Tuning a minibinder against an actinomycete secreted protein

The target is a secreted protein from Actinomycetes, or possibly one domain of it. The site of interest is a surface of beta strands and their adjoining loops.

Target sequence: MRSRVGTFLATSALVVGTSLTLGATDAAAADFTFSKSGVSADGSFDVKVYYGGDHAGTMEWNGDPSGSEPGDAFRVKDVLADGFGIEARMIDPTTGRSATTRGEPSPYTSGWNTGNLDEGTEVFIQVCAVKGTGAWCSIAYQGHA

The starting minibinder has 74 residues: QEENQFDKNVPPGGFHNPTEEEMLREFRIWIRRMARKGLLRDAGLEWLMSLRNSVSPSLFEQVRRQYEELLASQ

Predicted complex (target, then binder):
Amino acid sequence: MRSRVGTFLATSALVVGTSLTLGATDAAAADFTFSKSGVSADGSFDVKVYYGGDHAGTMEWNGDPSGSEPGDAFRVKDVLADGFGIEARMIDPTTGRSATTRGEPSPYTSGWNTGNLDEGTEVFIQVCAVKGTGAWCSIAYQGHA
Amino acid sequence: QEENQFDKNVPPGGFHNPTEEEMLREFRIWIRRMARKGLLRDAGLEWLMSLRNSVSPSLFEQVRRQYEELLASQ
Repeated sequence: MRSRVGTFLATSALVVGTSLTLGATDAAAADFTFSKSGVSADGSFDVKVYYGGDHAGTMEWNGDPSGSEPGDAFRVKDVLADGFGIEARMIDPTTGRSATTRGEPSPYTSGWNTGNLDEGTEVFIQVCAVKGTGAWCSIAYQGHA
Repeated sequence: QEENQFDKNVPPGGFHNPTEEEMLREFRIWIRRMARKGLLRDAGLEWLMSLRNSVSPSLFEQVRRQYEELLASQ
């Protein structure tokens, strides 16, 4: 398959693609945008994900416990049946913390990813729309525990 | 912390789509934090590369340049 590929043509190792391989394959220009709330006094914030202007998902970060919801916690919600899941990961201070809707039909709310960061610790969380090996990701957004 | 929502600094309906300038500013804050922790060449590079599908080529080049400038200043 000469692959029409524009894909590995798209990696087109010739010029550009080589250093940009992570997440490149099958990454058609999907129209995802990300919108962040302000950061509350307890460090909490949300990110909304939009696909073509439609609300596709939300990431919620809780700095402190509130009601029945835990603190030092984040989760993701997938709200649009577009074939994409929503996935978030903490970039700092702890790698390996994530929440995802992969493999679940929309609508779906992930469980809480929880931790025990010291009060006031800055956190950076990236949110992505995901499908197969493809990912369309935000910058890392800052809040605190 | 159990104050009502007035103790959160988030105004109702205060969601914001970042401009490219705001994305560059947020990126700079984060990579400087990574640099202070000595994680710029590992976690910082991985995160930089994770953005390439989601931002314009022009914005990606700008964030890449900020990363490289910070790396060179180490």

Every structure and binding change here is computed, not measured. All mutations are in the binder, and each mutant is built on and compared with the incumbent, the best design so far.

How do Glu46 to Lys and Ser54 to Asp alter the interaction? Prediction: They diminish it. One reverses a charge in helix 2, and the other adds a charge to a loop. Neither this mutant nor the start docks reliably, so contacts cannot explain the loss.

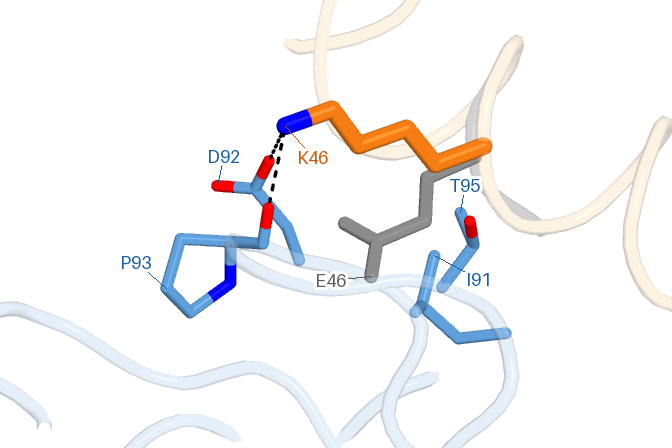
Glu46 to Lys, with the old side chain overlaid in gray, the new one in orange, and target Ile91, Asp92, Pro93 and Thr95 in blue. Each close-up shows one of several predicted models, with close polar atoms joined by dashes; some don't hold up in repeat predictions, and the text doesn't count them.

Do Ile29 to Phe and Lys37 to Ala weaken or strengthen the binder's grip? Prediction: They weaken it. Helix 1 gains a ring and loses a positive charge, and either could be responsible.

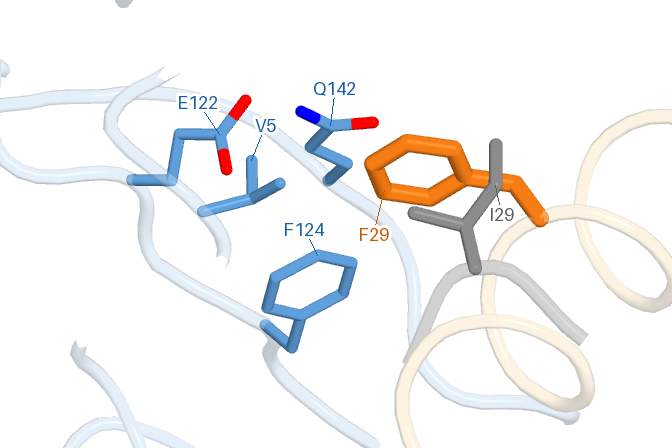
Ile29 to Phe, with target Val5, Glu122, Phe124 and Gln142.

Is Phe15 to Asn with Arg52 to Phe worth making for tighter binding? Prediction: No, it probably binds worse. A loop loses an aromatic ring while helix 2 gains one, and the binder's placement remains uncertain.

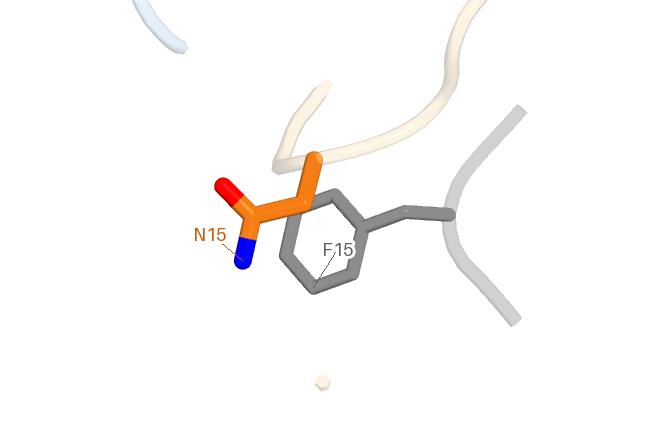
Phe15 to Asn overlaid, with no target residue close enough to draw.

What does Met49 to Leu do to the interaction? Prediction: It leaves it about the same. This helix 2 position stays hydrophobic, and the leucine only grazes target Thr18. The start remains the incumbent.

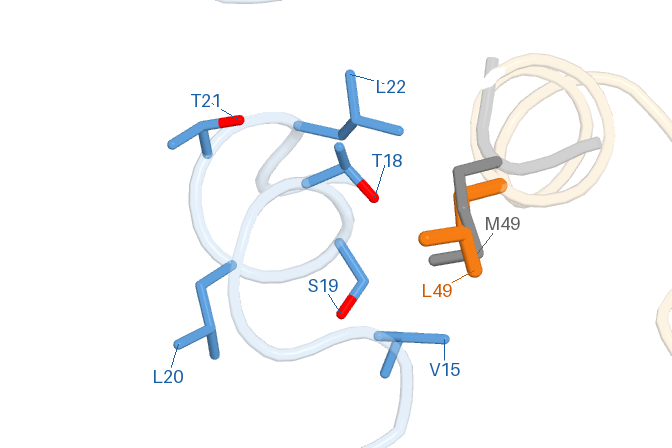
Met49 to Leu, with target Val15 and Thr18 through Leu22.

Do Ser50 to Tyr and Arg52 to Met loosen or tighten the grip? Prediction: They loosen it. Both make helix 2 more hydrophobic, but no dependable binding mode emerges.

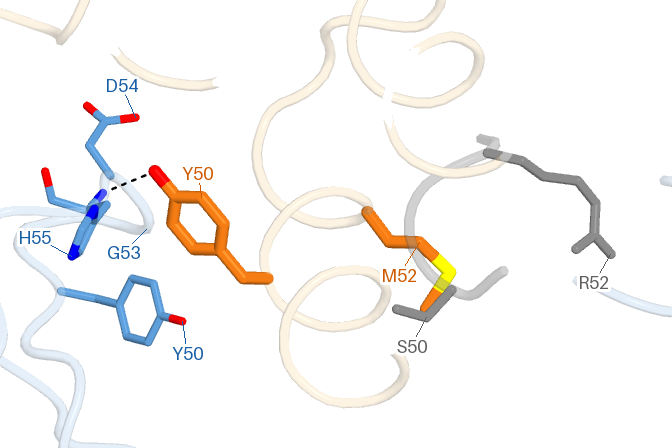
Ser50 to Tyr and Arg52 to Met overlaid, with target Tyr50, Gly53, Asp54 and His55.

Is Met49 to Glu worth synthesizing? Prediction: No, binding is likely weaker. Since leucine is tolerated here, the position may prefer a hydrophobic side chain, though there are no trustworthy contacts to confirm it.

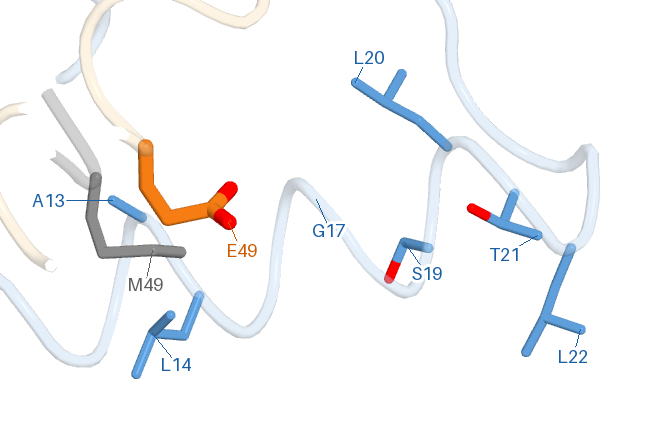
Met49 to Glu, with target Ala13, Leu14, Gly17 and Ser19 through Leu22.

How does Phe15 to Asn alone affect the interaction? Prediction: It diminishes it. This loop mutation is therefore unfavorable even without Arg52 to Phe, although the docking is too uncertain to say why.

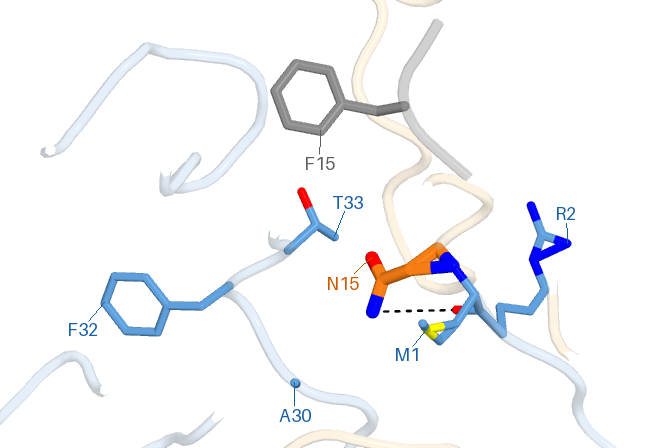
Phe15 to Asn overlaid, with target Met1, Arg2, Ala30, Phe32 and Thr33.

Do Val10 to Ser and Trp30 to Met weaken or strengthen the grip? Prediction: Neither, it is essentially unchanged. With a more polar loop and a slimmer residue in helix 1, the binder still has no settled position. The pair is not kept.

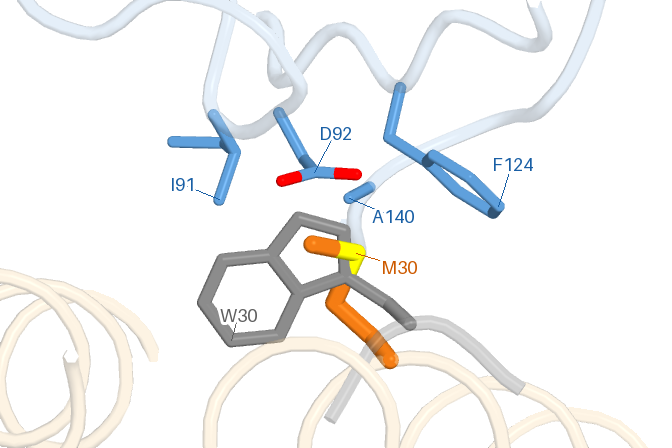
Trp30 to Met, with target Ile91, Asp92, Phe124 and Ala140.

Would Arg52 to Ile be worth making? Prediction: No, it probably binds worse. Branched isoleucine generally suits a helix less well than arginine, but no reliable contacts account for the result.

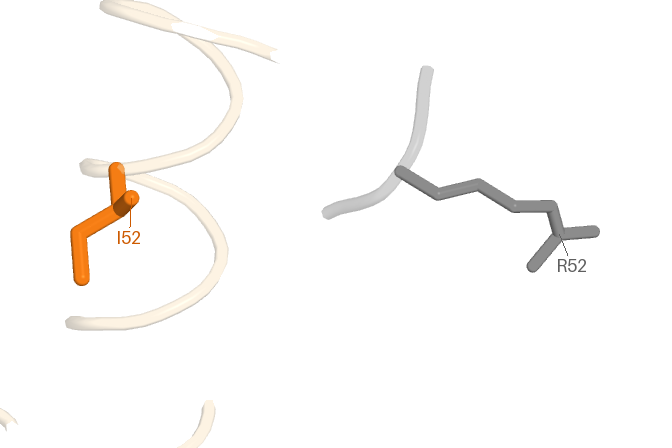
Arg52 to Ile overlaid, with no target residue within drawing range.

How do Leu51 to Tyr and Arg52 to Asn, both in helix 2, change the interaction? Prediction: They weaken it, again without a clear docking. Every mutant replacing Arg52 has fared worse, which suggests the arginine is useful, though only isoleucine was tried alone.

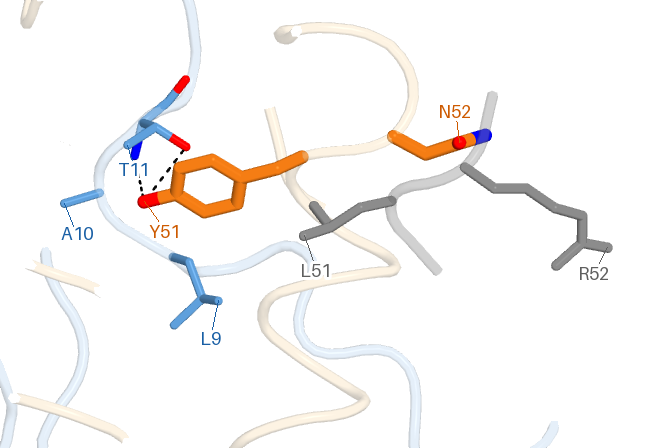
Leu51 to Tyr and Arg52 to Asn overlaid, with target Leu9, Ala10 and Thr11.

Does Asn53 to Asp loosen or tighten the grip? Prediction: It loosens it. This loop residue keeps its shape but trades a hydrogen bond donor for a negative charge. The structural cause is unclear.

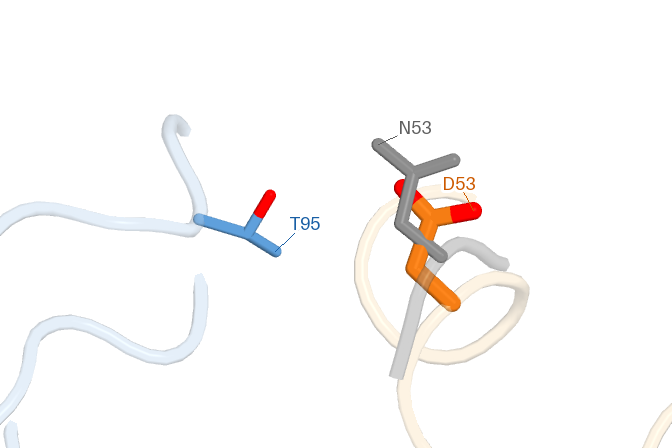
Asn53 to Asp overlaid, with target Thr95.

Is Phe15 to Tyr with Trp30 to Lys worth synthesizing? Prediction: No, weaker binding is expected. The loop ring gains a hydroxyl and helix 1 swaps a ring for a charge, with no convincing fit to the target. The start is still the incumbent.

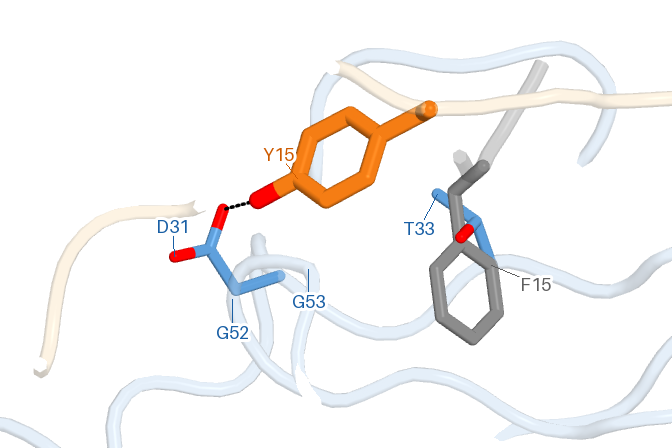
Phe15 to Tyr overlaid, with target Asp31, Thr33, Gly52 and Gly53.

How do Gly14 to Glu and Trp47 to Tyr alter the interaction? Prediction: They greatly enhance it, and this mutant becomes the incumbent. The binder, previously hard to place, now docks in a defined way. In the loop, Glu14 makes a backbone-to-backbone hydrogen bond with target Gly38. In helix 2, Tyr47 rests against target Ile91, Gln126, Ile139 and Ala140, and hydrogen bonds to the Ala140 backbone.

Replacing flexible glycine may steady the loop, while tyrosine offers a ring for the hydrophobic patch and a hydroxyl for the backbone beside it. The mutations arrive together, so neither gets sole credit.

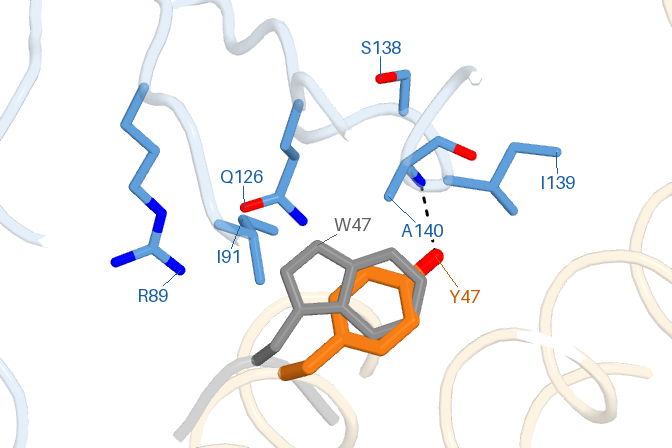
Trp47 to Tyr, with target Arg89, Ile91, Gln126 and Ser138 through Ala140.

Do Glu26 to Met and Ser50 to Tyr weaken or strengthen the grip? Prediction: They weaken it severely. In the incumbent, Glu26 of helix 1 lies against target Ile139 and Ala140, and Ser50 hydrogen bonds to target Gln126. The mutant no longer docks reliably. Tyrosine may be too bulky for position 50, consistent with its earlier showing, but it is never tested alone.

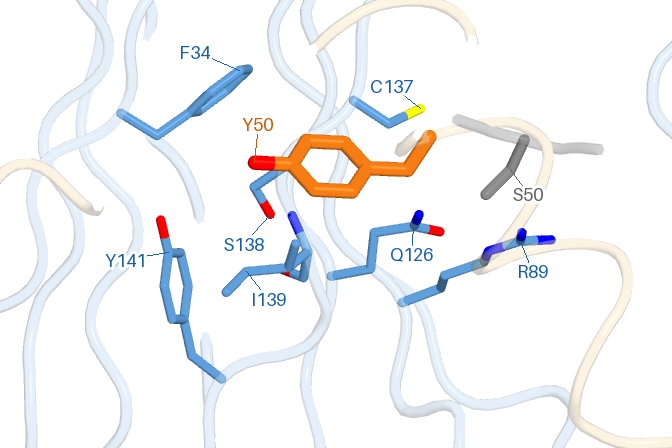
Ser50 to Tyr laid onto the incumbent's pose, with target residues including Arg89, Gln126, Cys137 and Ile139.

Is Asn17 to Ile with Glu26 to Ala worth making? Prediction: Yes, it likely binds far better, and both mutations carry forward. Loop residue Asn17 only brushes target Phe34 and Ser35, whereas Ile17 sits against Ser35. Ala26 keeps the contact with target Ile139 and gives up Ala140, perhaps helping by removing a charge from a hydrophobic surface.

Elsewhere, binder Gln5 gains contact with target Tyr141 and hydrogen bonds to the backbones of Ala140 and Gln142. Binder Asp7 loses its salt bridge to target Lys36 and its contact with Val39, and binder His16 loses a backbone hydrogen bond to target Ser35. The gain cannot be assigned to either mutation.

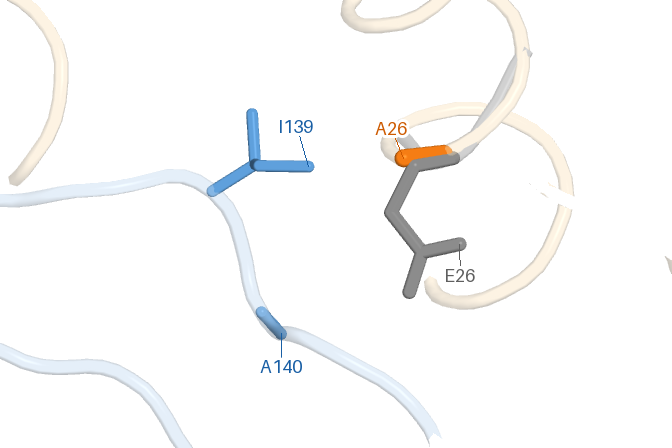
Glu26 to Ala overlaid, with target Ile139 and Ala140.

What does Trp30 to Met do to the interaction now? Prediction: It enhances it, giving a new incumbent. Methionine touches the same target residues as tryptophan: Ile91, Asp92 and Phe124. Binder Met34 loses contact with target Asp92 and Thr94, as does binder Tyr47 with Ile91, so contacts alone do not explain the gain. A flexible chain may fit this patch better once the binder is well seated, which could be why it brought no benefit earlier alongside Val10 to Ser.

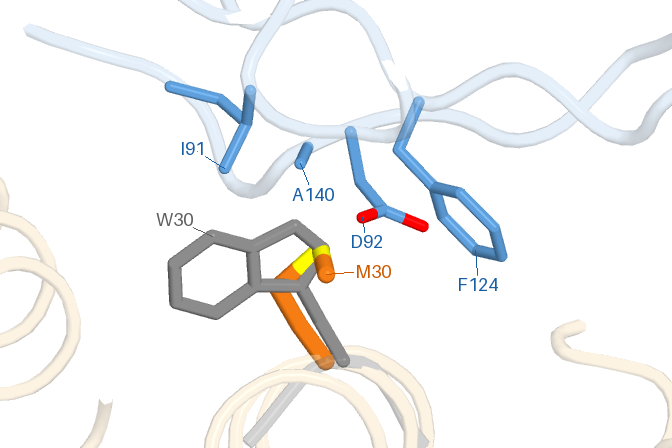
Trp30 to Met, with target Ile91, Asp92, Phe124 and Ala140.

Do Met30 to Arg and Leu51 to Trp loosen or tighten the grip? Prediction: They loosen it sharply. The incumbent sets Met30 against target Ile91, Asp92 and Phe124, and Leu51 against target Ile139, while the mutant has no dependable placement. Arginine may bring charge into a largely greasy patch, tryptophan may crowd Ile139, or both.

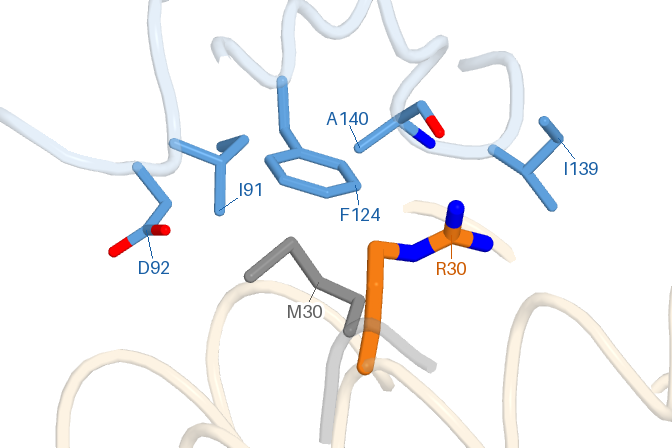
Met30 to Arg laid onto the incumbent's pose, with target Ile91, Asp92, Phe124, Ile139 and Ala140.

Is Phe15 to Ser with Ser50 to Ala worth synthesizing? Prediction: No, it probably binds worse. Phe15 spans two target strands, Ser35 to Ser37 and Asp46 to Lys48, and serine only skims part of that surface. Ala50 touches target Cys137 but cannot keep the hydrogen bond to Gln126. Binder Gln5 also loses its contacts with target Ala140 through Gln142. Any of these losses may contribute.

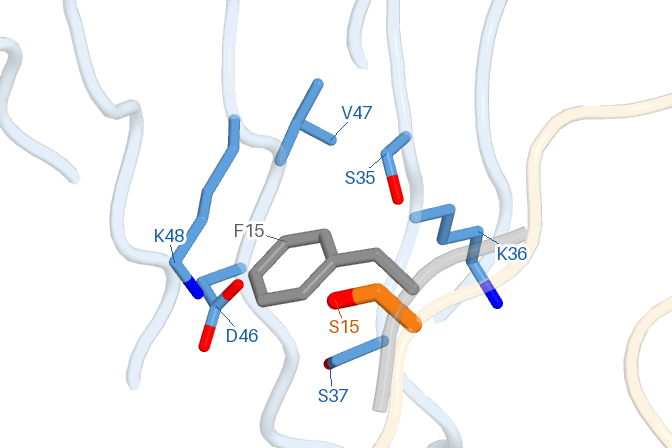
Phe15 to Ser, with target Ser35 through Ser37 and Asp46 through Lys48.

The best design combines Gly14 to Glu, Asn17 to Ile, Glu26 to Ala, Trp30 to Met and Trp47 to Tyr. It is predicted to bind far better than the start, through a confidently modelled interface.

Final sequence: QEENQFDKNVPPGEFHIPTEEEMLRAFRIMIRRMARKGLLRDAGLEYLMSLRNSVSPSLFEQVRRQYEELLASQ

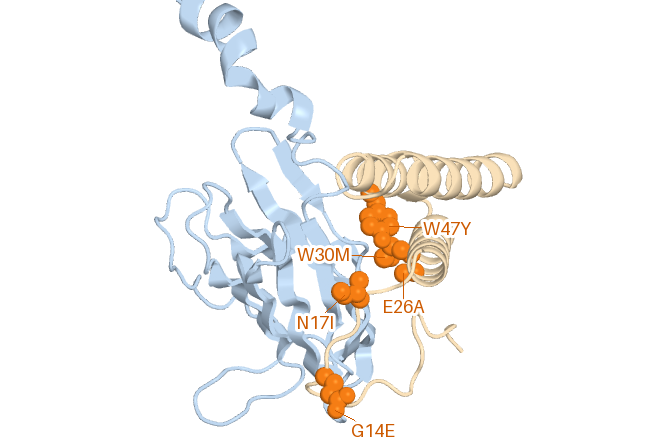
The final complex, with the target in pale blue, the binder in pale orange and side chains that differ from the start as orange spheres.

For this target, the predictions favor uncharged, moderately sized side chains over its Ile91, Phe124 and Ile139. The binder supplies Met23, Ala26, Ile29, Met30 and Leu51, plus Tyr47, which also hydrogen bonds to the target backbone. Along target Ser35 to Gly38, they favor a loop with aromatic Phe15, hydrophobic Ile17 and backbone hydrogen bonds from Pro11, Glu14 and His16.

Polar contacts complete the modelled interface. Binder Arg33 forms salt bridges with target Asp92 and Glu122, and binder Lys37 also pairs with Asp92. The binder's small Ser50 hydrogen bonds to target Gln126, while its Gln5, Asn53 and Ser54 bond to the target backbone.

The predictions argue against replacing binder Phe15 or Arg52, and against acids at positions 49 and 53. On evidence from paired mutations only, they also discourage positive charge at position 30 and large rings at positions 50 and 51.